The starting design is an 88-residue helical minibinder, and its target is a Mut7-C RNase domain-containing protein from the TACK group of archaea. All structures and binding outcomes here are computed predictions, not measurements.

Target sequence: MAKLLLDSMCGRIARWLRFLGFDVVYAQDMEDDDIIKVARSTARVIVTRDRGLHLKALKLGLPSILLTSTNHVKNMAVILRSLDVLPSLPPVKTRCPLCNSPLIEVKAEDVKELLPSSNIATRYDKFWICPSCDKVYWIGSHWKNIKKVLDEILKEMREECDENCSR

Starting binder sequence: QLEYRVDENGKIHLVSEDEEEARAWQKALDEVLELFTEEQRKELARIAREKAGSEGIYLAGSLIIQIKRVARKHGVNQEEIREIFRRV

Predicted complex (target, then binder):
């Protein structure tokens, strides 16, 4: 899977990409020249809403994806199509949305004291921990909303392909 | 999924159907264990073996928790551990 570098205007997209298993560096408070230096030295694809940064990266021979929509679903579809990636639902592997570390499966009994309620440990079967920040994740009731958004992204990817490939 | 087992010499081996994943995590684990003394590694191996029980294998998430717990107990640098795991 390609490694990504997102500028500060792409924070929500960075979290979604990490959920899908992408290695994402989120470049908060970085100047354009520093973003380019990091992207080159780490072989990351730049993802940005900033046309100036995008064109500068391309002129320097670096891969870059320009996001032009205010609709996060459309932006996610553009990224996934550009990378030629069809995500798994649910993702086979995922990364911490906060710190980008790969999430690791853990038993409920081993994280019981870290959960907000003991009922969660008995209600849900699968848990993950971030090895860096120690946050615990599980597939809860909000999964239906997440899946709906991911299904919309997949639908948008098919519709964009038909438009671009036909035209 | 990532699991671990402890061999008869006390070495902790990470296991996954994805061999590339297992190798990457094993490298990270070996780097983290270099931060511990031999006595502290033996303590980790005993705890890890106890959790694995008669099956001899367990989820790696438990191992991560125990590594950080032992590190806190002995004053091993937590931020360095976090950085090593972040690079995986």
């Amino acid at each position: 899977m390609a490694k990504l570098l997102l500028d500060s205007m792409c924070g929500r997209i960075a979290r979604w990409l990490r959920f899908l298993g992408f290695d994402v560096v989120y470049a908060q408070d970085m100047e354009d020249d520093d973003i380019i230096k990091v992207a080159r030295s780490t072989a990351r694809v730049i993802v940005t809403r900033d046309r100036g940064l995008h064109l500068k990266a391309l002129k320097l021979g670096l891969p870059s994806i320009l996001l032009t929509s205010t609709n996060h679903v459309k932006n996610m579809a553009v990224i996934l199509r550009s990378l030629d990636v069809l995500p798994s639902l649910p993702p086979v592997k995922t990364r911490c949305p906060l710190c980008n570390s790969p999430l690791i499966e853990v038993k409920a009994e081993d994280v019981k004291e870290l959960l907000p309620s003991s009922n969660i440990a008995t209600r849900y079967d699968k848990f993950w921990i971030c090895p860096s920040c120690d946050k615990v994740y599980w597939i809860g009731s909000h999964w239906k909303n997440i899946k709906k958004v991911l299904d919309e992204i997949l639908k948008e990817m098919r519709e964009e392909c038909d438009e671009n490939c036909s035209r | 999924q990532l699991e671990y087992r402890v061999d008869e010499n006390g070495k902790i081996h990470l296991v996954s159907e994805d061999e590339e994943e297992a190798r990457a995590w094993q490298k990270a684990l070996d780097e983290v264990l270099e931060l511990f003394t031999e006595e502290q590694r033996k303590e980790l191996a005993r705890i890890a073996r106890e959790k694995a029980g008669s099956e001899g294998i367990y989820l790696a998430g438990s191992l991560i928790i125990q590594i950080k717990r032992v590190a806190r107990k002995h004053g091993v640098n937590q931020e360095e551990i976090r950085e090593i795991f972040r690079r995986v």

The binder's third helix lies across the site. Its Gly61 forms a backbone-to-backbone hydrogen bond with target Glu105, Ile64 rests on Ile104 and Pro131, and Ile65 on Asp110 and Ile129. Further along, Lys68 makes a salt bridge with target Asp134 and hydrogen bonds to the backbone of Pro131 and Ser132.

On one side, binder Lys51, Tyr58 and Leu59 engage the target between Glu105 and Asp110. On the other, binder Trp25, Arg82, Phe85 and Val88 gather around target Pro102, Ile104, Pro131 and Ser132, while binder Asp18 pairs with target Lys93. Each variant is made from, and compared with, the best design so far.

## K68R

Q: Does K68R affect how the binder binds the target?

A: It doesn't appear to; predicted binding is about the same. Arginine keeps the salt bridge with target Asp134, touches Ile129, and hydrogen bonds to the backbone of Cys130 instead of Pro131 and Ser132. One long, positive side chain seems to stand in for another. The starting design stays.

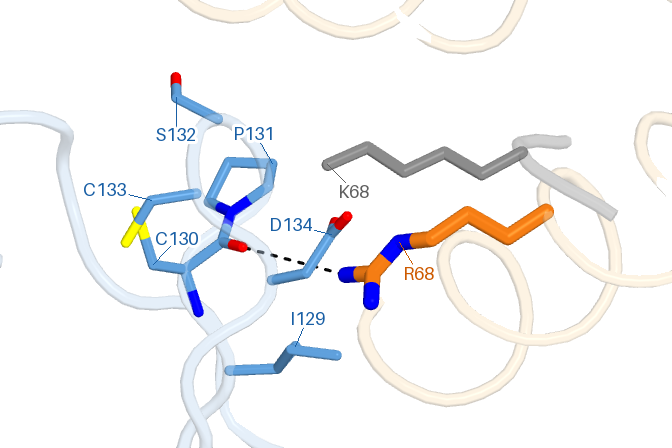
K68R near target Ile129 through Asp134, with the old side chain gray, the new one orange and target residues blue. Here and below, any dashes link polar atoms that lie close in one sampled model; the discussion ignores those that don't recur across predictions.

## R86D

Q: Should I prioritize R86D when choosing which binders to make?

A: No, predicted binding falls sharply. Arg86, in the binder's fourth helix, only grazes target Cys99, Ser101 and Ser132, yet with aspartate the binder has no reliable placement. Such light contacts don't explain the loss, though reversing the charge near a largely acidic site may contribute.

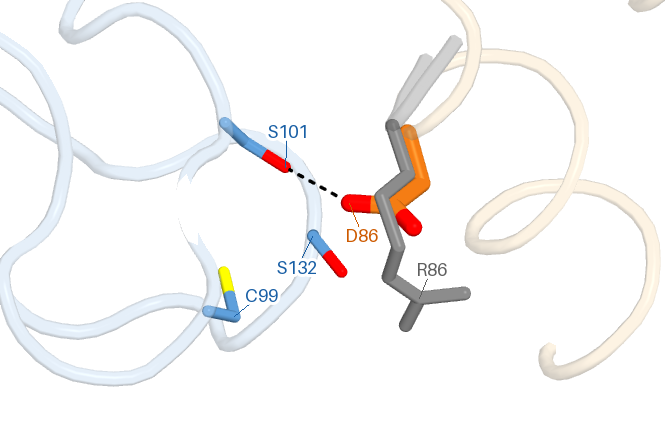
R86D near target Cys99, Ser101 and Ser132.

## K68L

Q: Does the K68L variant retain less affinity than the best design so far?

A: Yes, it is predicted to retain far less, and its position on the target becomes uncertain. Leucine is shorter than lysine and has no polar tip, so it can neither pair with target Asp134 nor donate a hydrogen bond to the nearby backbone. It probably leaves those polar groups without a partner.

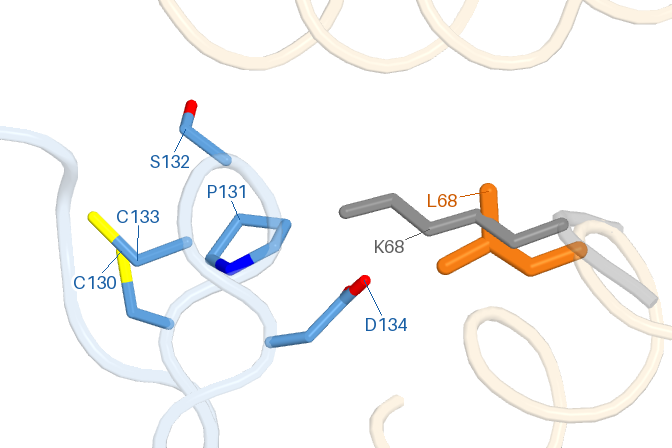
K68L near target Cys130 through Asp134.

## G61Y+I64R

Q: What is the predicted binding consequence of G61Y+I64R?

A: Decline. It is a steep one, with no dependable bound arrangement. Tyrosine adds bulk where the binder's backbone meets target Glu105, and arginine brings charge to the nonpolar patch of Ile104 and Pro131. Either could be disruptive, and this variant cannot separate them.

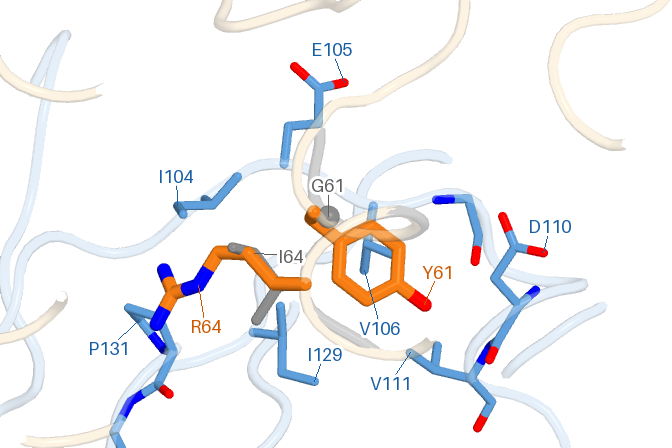
G61Y+I64R laid onto the earlier design's pose, near target Ile104, Glu105, Val106 and Pro131.

## R72K+F85W

Q: Suppose someone swapped in R72K+F85W. Would that be an upgrade?

A: Yes, a predicted upgrade. Binder position 72, in the third helix, has no lasting target contact with either residue. In the fourth helix, Trp85 lies against target Pro131 as phenylalanine did, while binder Trp25 and Lys68 lose their contacts with that proline. A broader aromatic face may suit the proline ring, but neither mutation is tested alone. Both are carried forward.

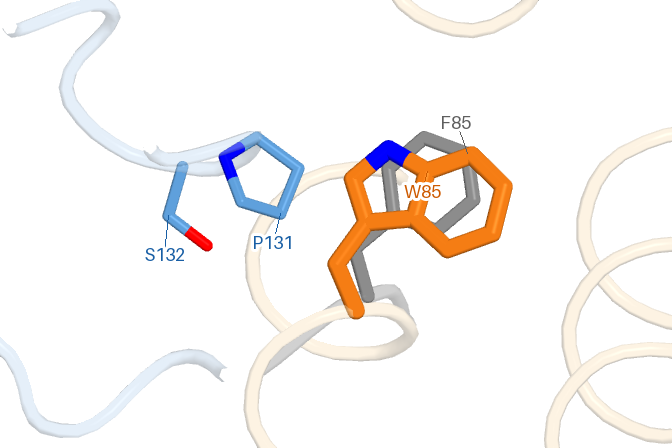
F85W near target Pro131 and Ser132.

## G61Y

Q: Does G61Y on its own affect binding?

A: It seems to: predicted binding weakens greatly. Tyrosine reaches target Val106 and Ile129, but the backbone hydrogen bond with Glu105 disappears. Binder Lys51 and Tyr58 also lose their bonds to Asp110, and Leu59 leaves Glu105. Glycine, having no side chain, probably permits a close approach that the ring prevents.

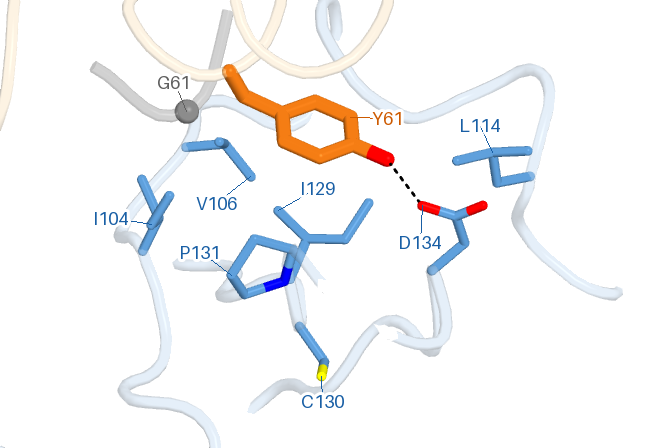
G61Y near target Ile104, Val106, Leu114 and Ile129.

## I65N

Q: Does I65N deserve priority among binders to make?

A: No, binding is expected to drop a long way. Asparagine still touches target Ile129 and adds a hydrogen bond to the backbone of Asp110, as does binder Arg69, while binder Val88 leaves Pro102. The new bonds apparently cannot make up for putting a small polar group beside nonpolar Ile129.

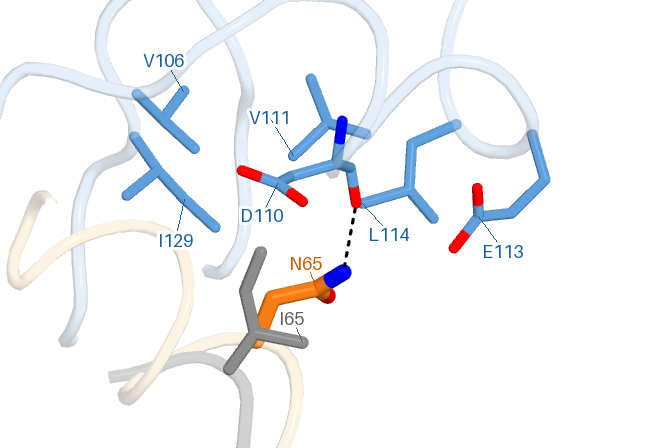
I65N near target Asp110, Val111, Leu114 and Ile129.

## S62F

Q: Does the S62F variant hold less affinity than the best design so far?

A: No, it is predicted to hold more. Ser62, early in the binder's third helix, only brushes target Val106 and Asp110. Phenylalanine settles against Asp110, and binder Lys51 gains a salt bridge with Glu109. The ring plausibly fills space that serine left open. S62F joins R72K and F85W in the best design so far.

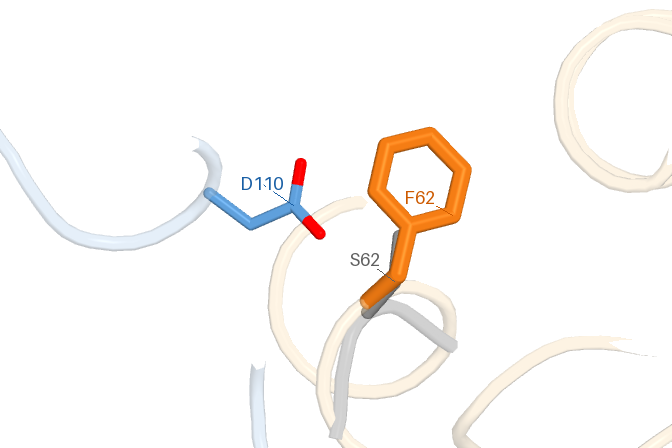
S62F beside target Asp110.

## I64F

Q: What verdict describes the predicted effect of I64F on binding?

A: None. Phenylalanine covers target Ile104 and Pro131 just as isoleucine does, although binder Ile65 loses contact with Asp110 and Arg86 with Ser132. This patch seems to accept a larger hydrophobic side chain without rewarding it, so Ile64 stays.

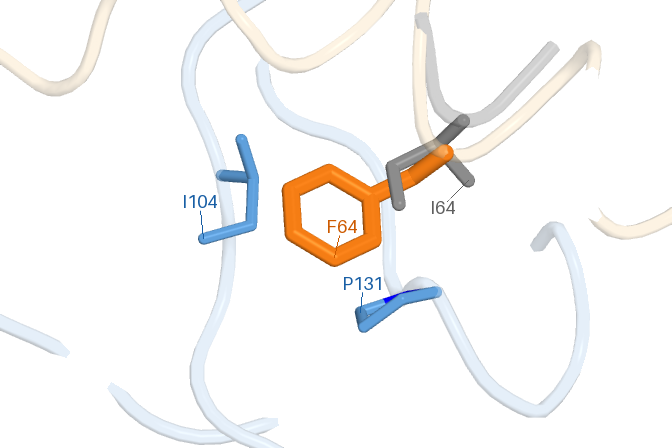
I64F near target Ile104 and Pro131.

## G61H

Q: Would swapping in G61H be an upgrade for binding?

A: No, it is a large predicted downgrade, and the binder finds no convincing position. Histidine is smaller and more polar than tyrosine but fares badly too. That supports the inference that a ring crowds the spot where the binder's backbone meets target Glu105.

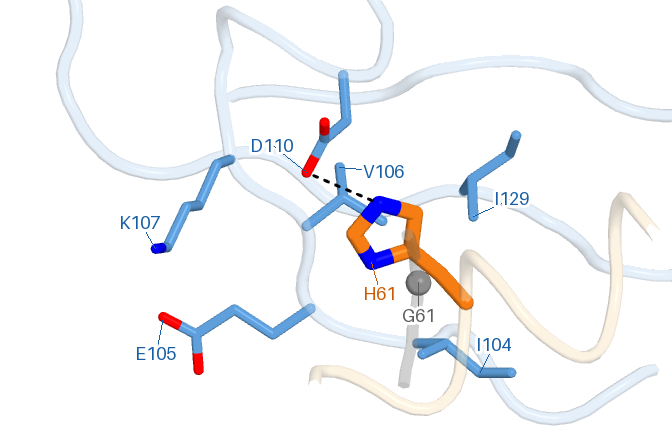
G61H near target Ile104 through Lys107, Asp110 and Ile129.

## D18Y

Q: Does D18Y change how well the binder binds?

A: Not appreciably, according to the prediction. This binder loop residue trades its salt bridge with target Lys93 for contact with Val92. Either the exchange is even or this edge of the interface contributes little. Asp18 is kept.

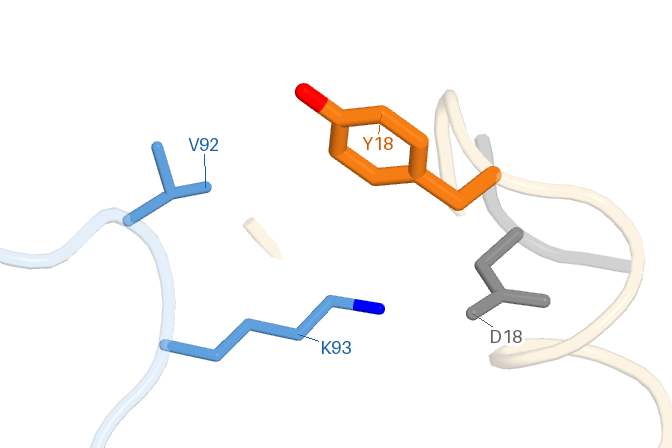
D18Y near target Val92 and Lys93.

## R82Q

Q: Should R82Q move up the list of binders to make?

A: There is no particular reason, since predicted binding is essentially unchanged. Like arginine, glutamine in the binder's fourth helix lies against target Ser132, and it adds hydrogen bonding there. The extra bonding brings no clear benefit, and the positive charge appears dispensable. Arg82 remains.

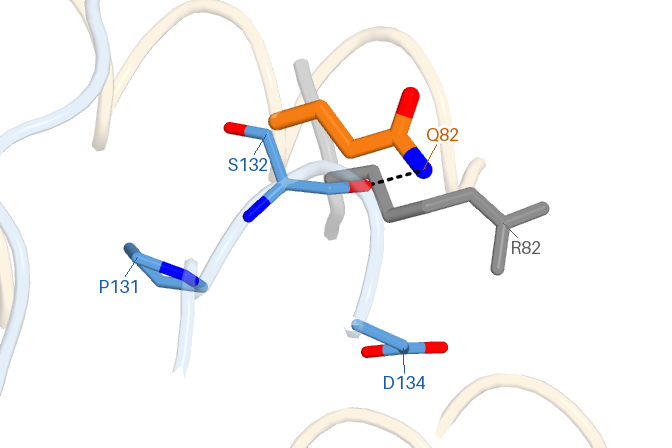
R82Q near target Pro131, Ser132 and Asp134.

## I65Y

Q: Does the I65Y variant retain less affinity than the best design so far?

A: No, its computed affinity is about the same. Tyrosine leaves target Asp110, keeps Ile129, extends to Val111 and Leu114, and hydrogen bonds to Glu113. Unlike asparagine, it offers a large nonpolar surface, which may be what this position needs. Ile65 is retained.

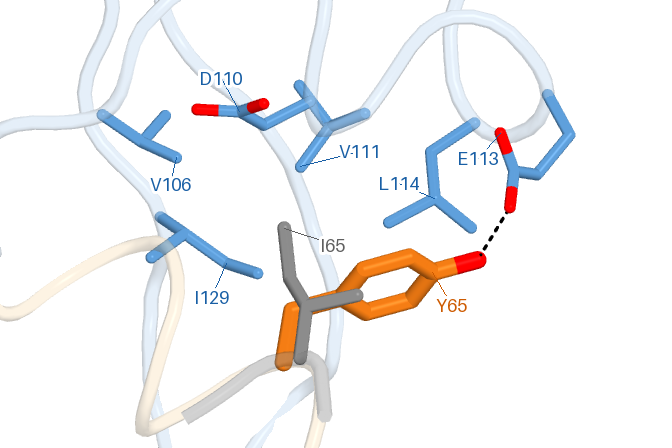
I65Y near target Val111, Glu113, Leu114 and Ile129.

## K68W

Q: What is K68W predicted to do for binding?

A: Improvement. Tryptophan gives up the salt bridge with target Asp134 but still lies against that residue, and it hydrogen bonds to the backbone of Pro131. Binder Trp25 returns to Pro131, Ile64 gains Ile129, and Ile65 shifts from Ile129 to Leu114. Binder Asp18 loses its pairing with Lys93, and Arg86 no longer rests against Ser132.

Lysine, arginine and tryptophan all have reach and a hydrogen bond donor, whereas leucine is shorter and has no donor. Those features may matter more here than charge. K68W is carried forward.

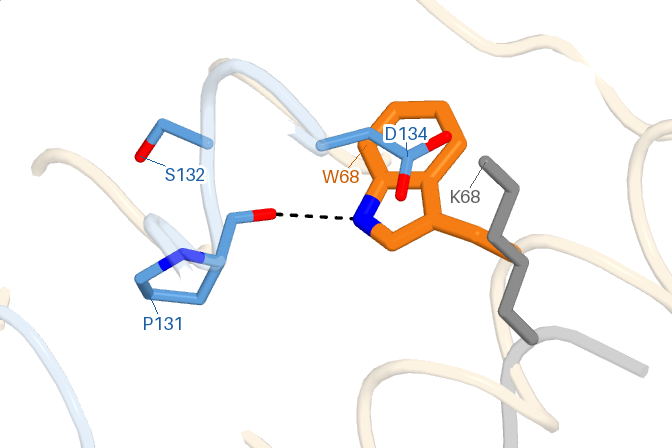
K68W near target Pro131, Ser132 and Asp134.

## Y58D+I64L

Q: Suppose Y58D+I64L were introduced. Is that an upgrade?

A: No, it is a severe predicted downgrade, leaving no trustworthy placement. Binder loop residue Tyr58 lies against target Lys107 and Asp110 and hydrogen bonds to the latter. Aspartate removes the ring and brings negative charge near Glu109 and Asp110. Leucine looks milder, but could fit Ile104, Ile129 and Pro131 differently, so the blame cannot be assigned.

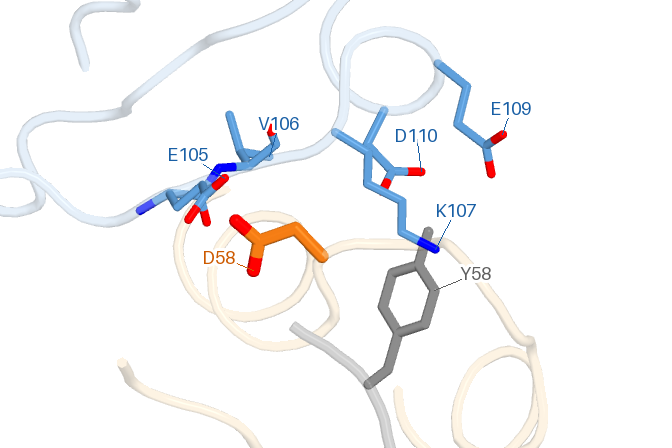
Y58D, from the variant laid onto the earlier design's pose, near target Lys107, Glu109 and Asp110.

## W25F+E55S

Q: Does W25F+E55S make a difference to binding?

A: It doesn't appear to in the prediction. In the binder's first helix, Phe25 keeps target Pro102 and Ile104 but loses Pro131. Binder loop position 55 makes no persistent contact either way. Binder Val88 regains Pro102 and Asp18 regains Lys93, perhaps offsetting the smaller ring. Neither mutation is kept.

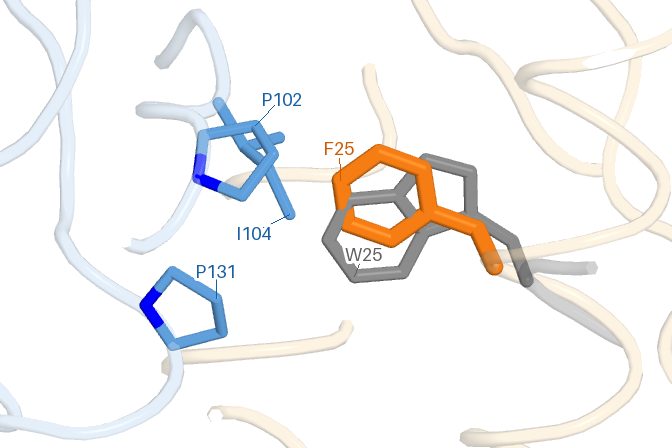
W25F near target Pro102, Ile104 and Pro131.

## A24R+I67L

Q: Is A24R+I67L worth prioritizing?

A: Not especially, as expected binding stays level. These positions, in the binder's first and third helices, have no sustained target contact before or after, which fits the neutral result. The best design so far stands.

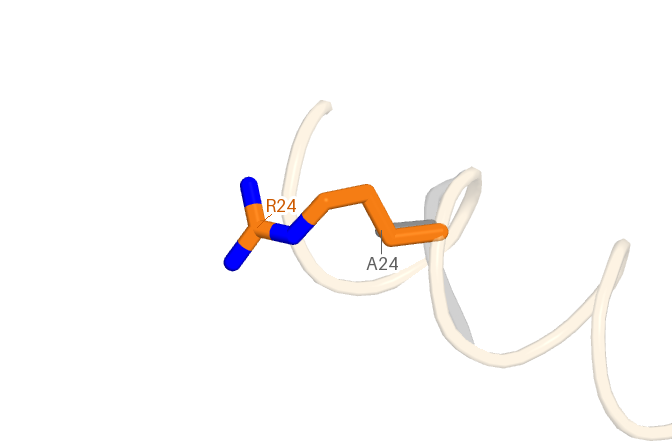
A24R, with no target residue close enough to be drawn.

## Y58D+W85L

Q: Does the Y58D+W85L variant keep less affinity than the best design so far?

A: Yes, far less is predicted, and the binder has no well-defined position. The variant removes binder Tyr58's ring from target Lys107 and Asp110, and Trp85's from Pro131 and Ser132. Both variants containing Y58D fare poorly, which casts suspicion on it, but it is never tested alone.

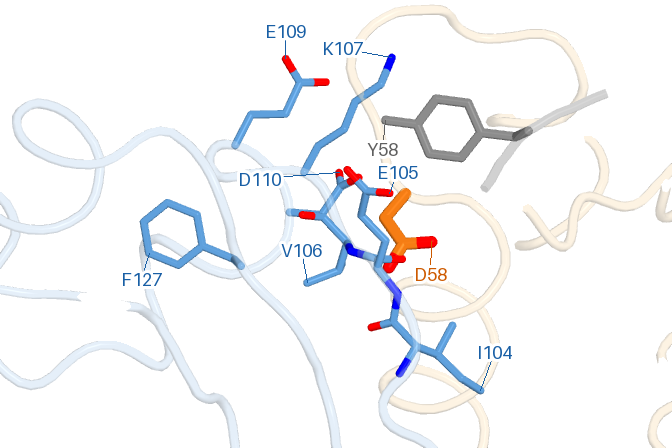
Y58D, from the variant laid onto the earlier design's pose, near target Glu105 through Lys107, Glu109 and Asp110.

## What this target wants

The best design overall carries S62F+K68W+R72K+F85W. It is predicted to bind far better than the start, with a confidently modelled interface in which binder Lys72 now pairs with target Asp134.

Final binder sequence: QLEYRVDENGKIHLVSEDEEEARAWQKALDEVLELFTEEQRKELARIAREKAGSEGIYLAGFLIIQIWRVAKKHGVNQEEIREIWRRV

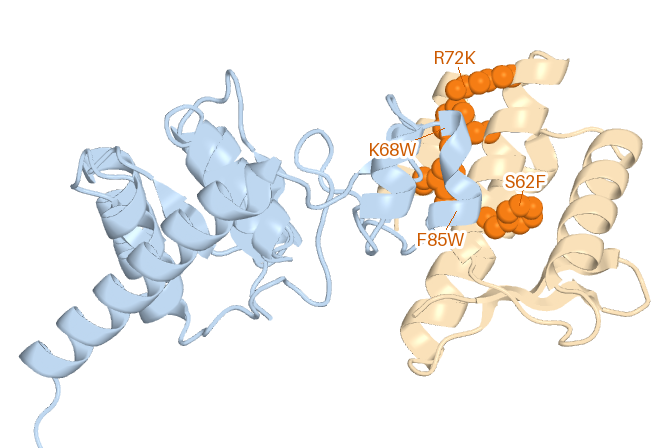
The final complex, with the target pale blue, the binder pale orange and side chains that differ from the start as orange spheres.

The predictions favor an interface built on the binder's third helix: glycine at 61 for close approach, phenylalanine at 62 against target Asp110, and substantial hydrophobic side chains at 64 and 65, facing Ile104, Pro131, Ile129 and Leu114. Position 68 appears to need a long side chain that can donate a hydrogen bond, with tryptophan the best of those tried.

Around this core, they favor keeping aromatic residues at binder positions 25 and 85, near target Pro102 and Pro131, and Tyr58 and Lys51 beside the acidic Glu109 and Asp110, although none of these is tested singly. Binder positions 18, 24, 55, 67 and 82 tolerate the changes tried.

The predictions argue against rings at 61, asparagine at 65, leucine at 68, and aspartate at 86 and probably at 58. Extra hydrogen bonds or contacts alone do not reliably improve predicted binding to this target.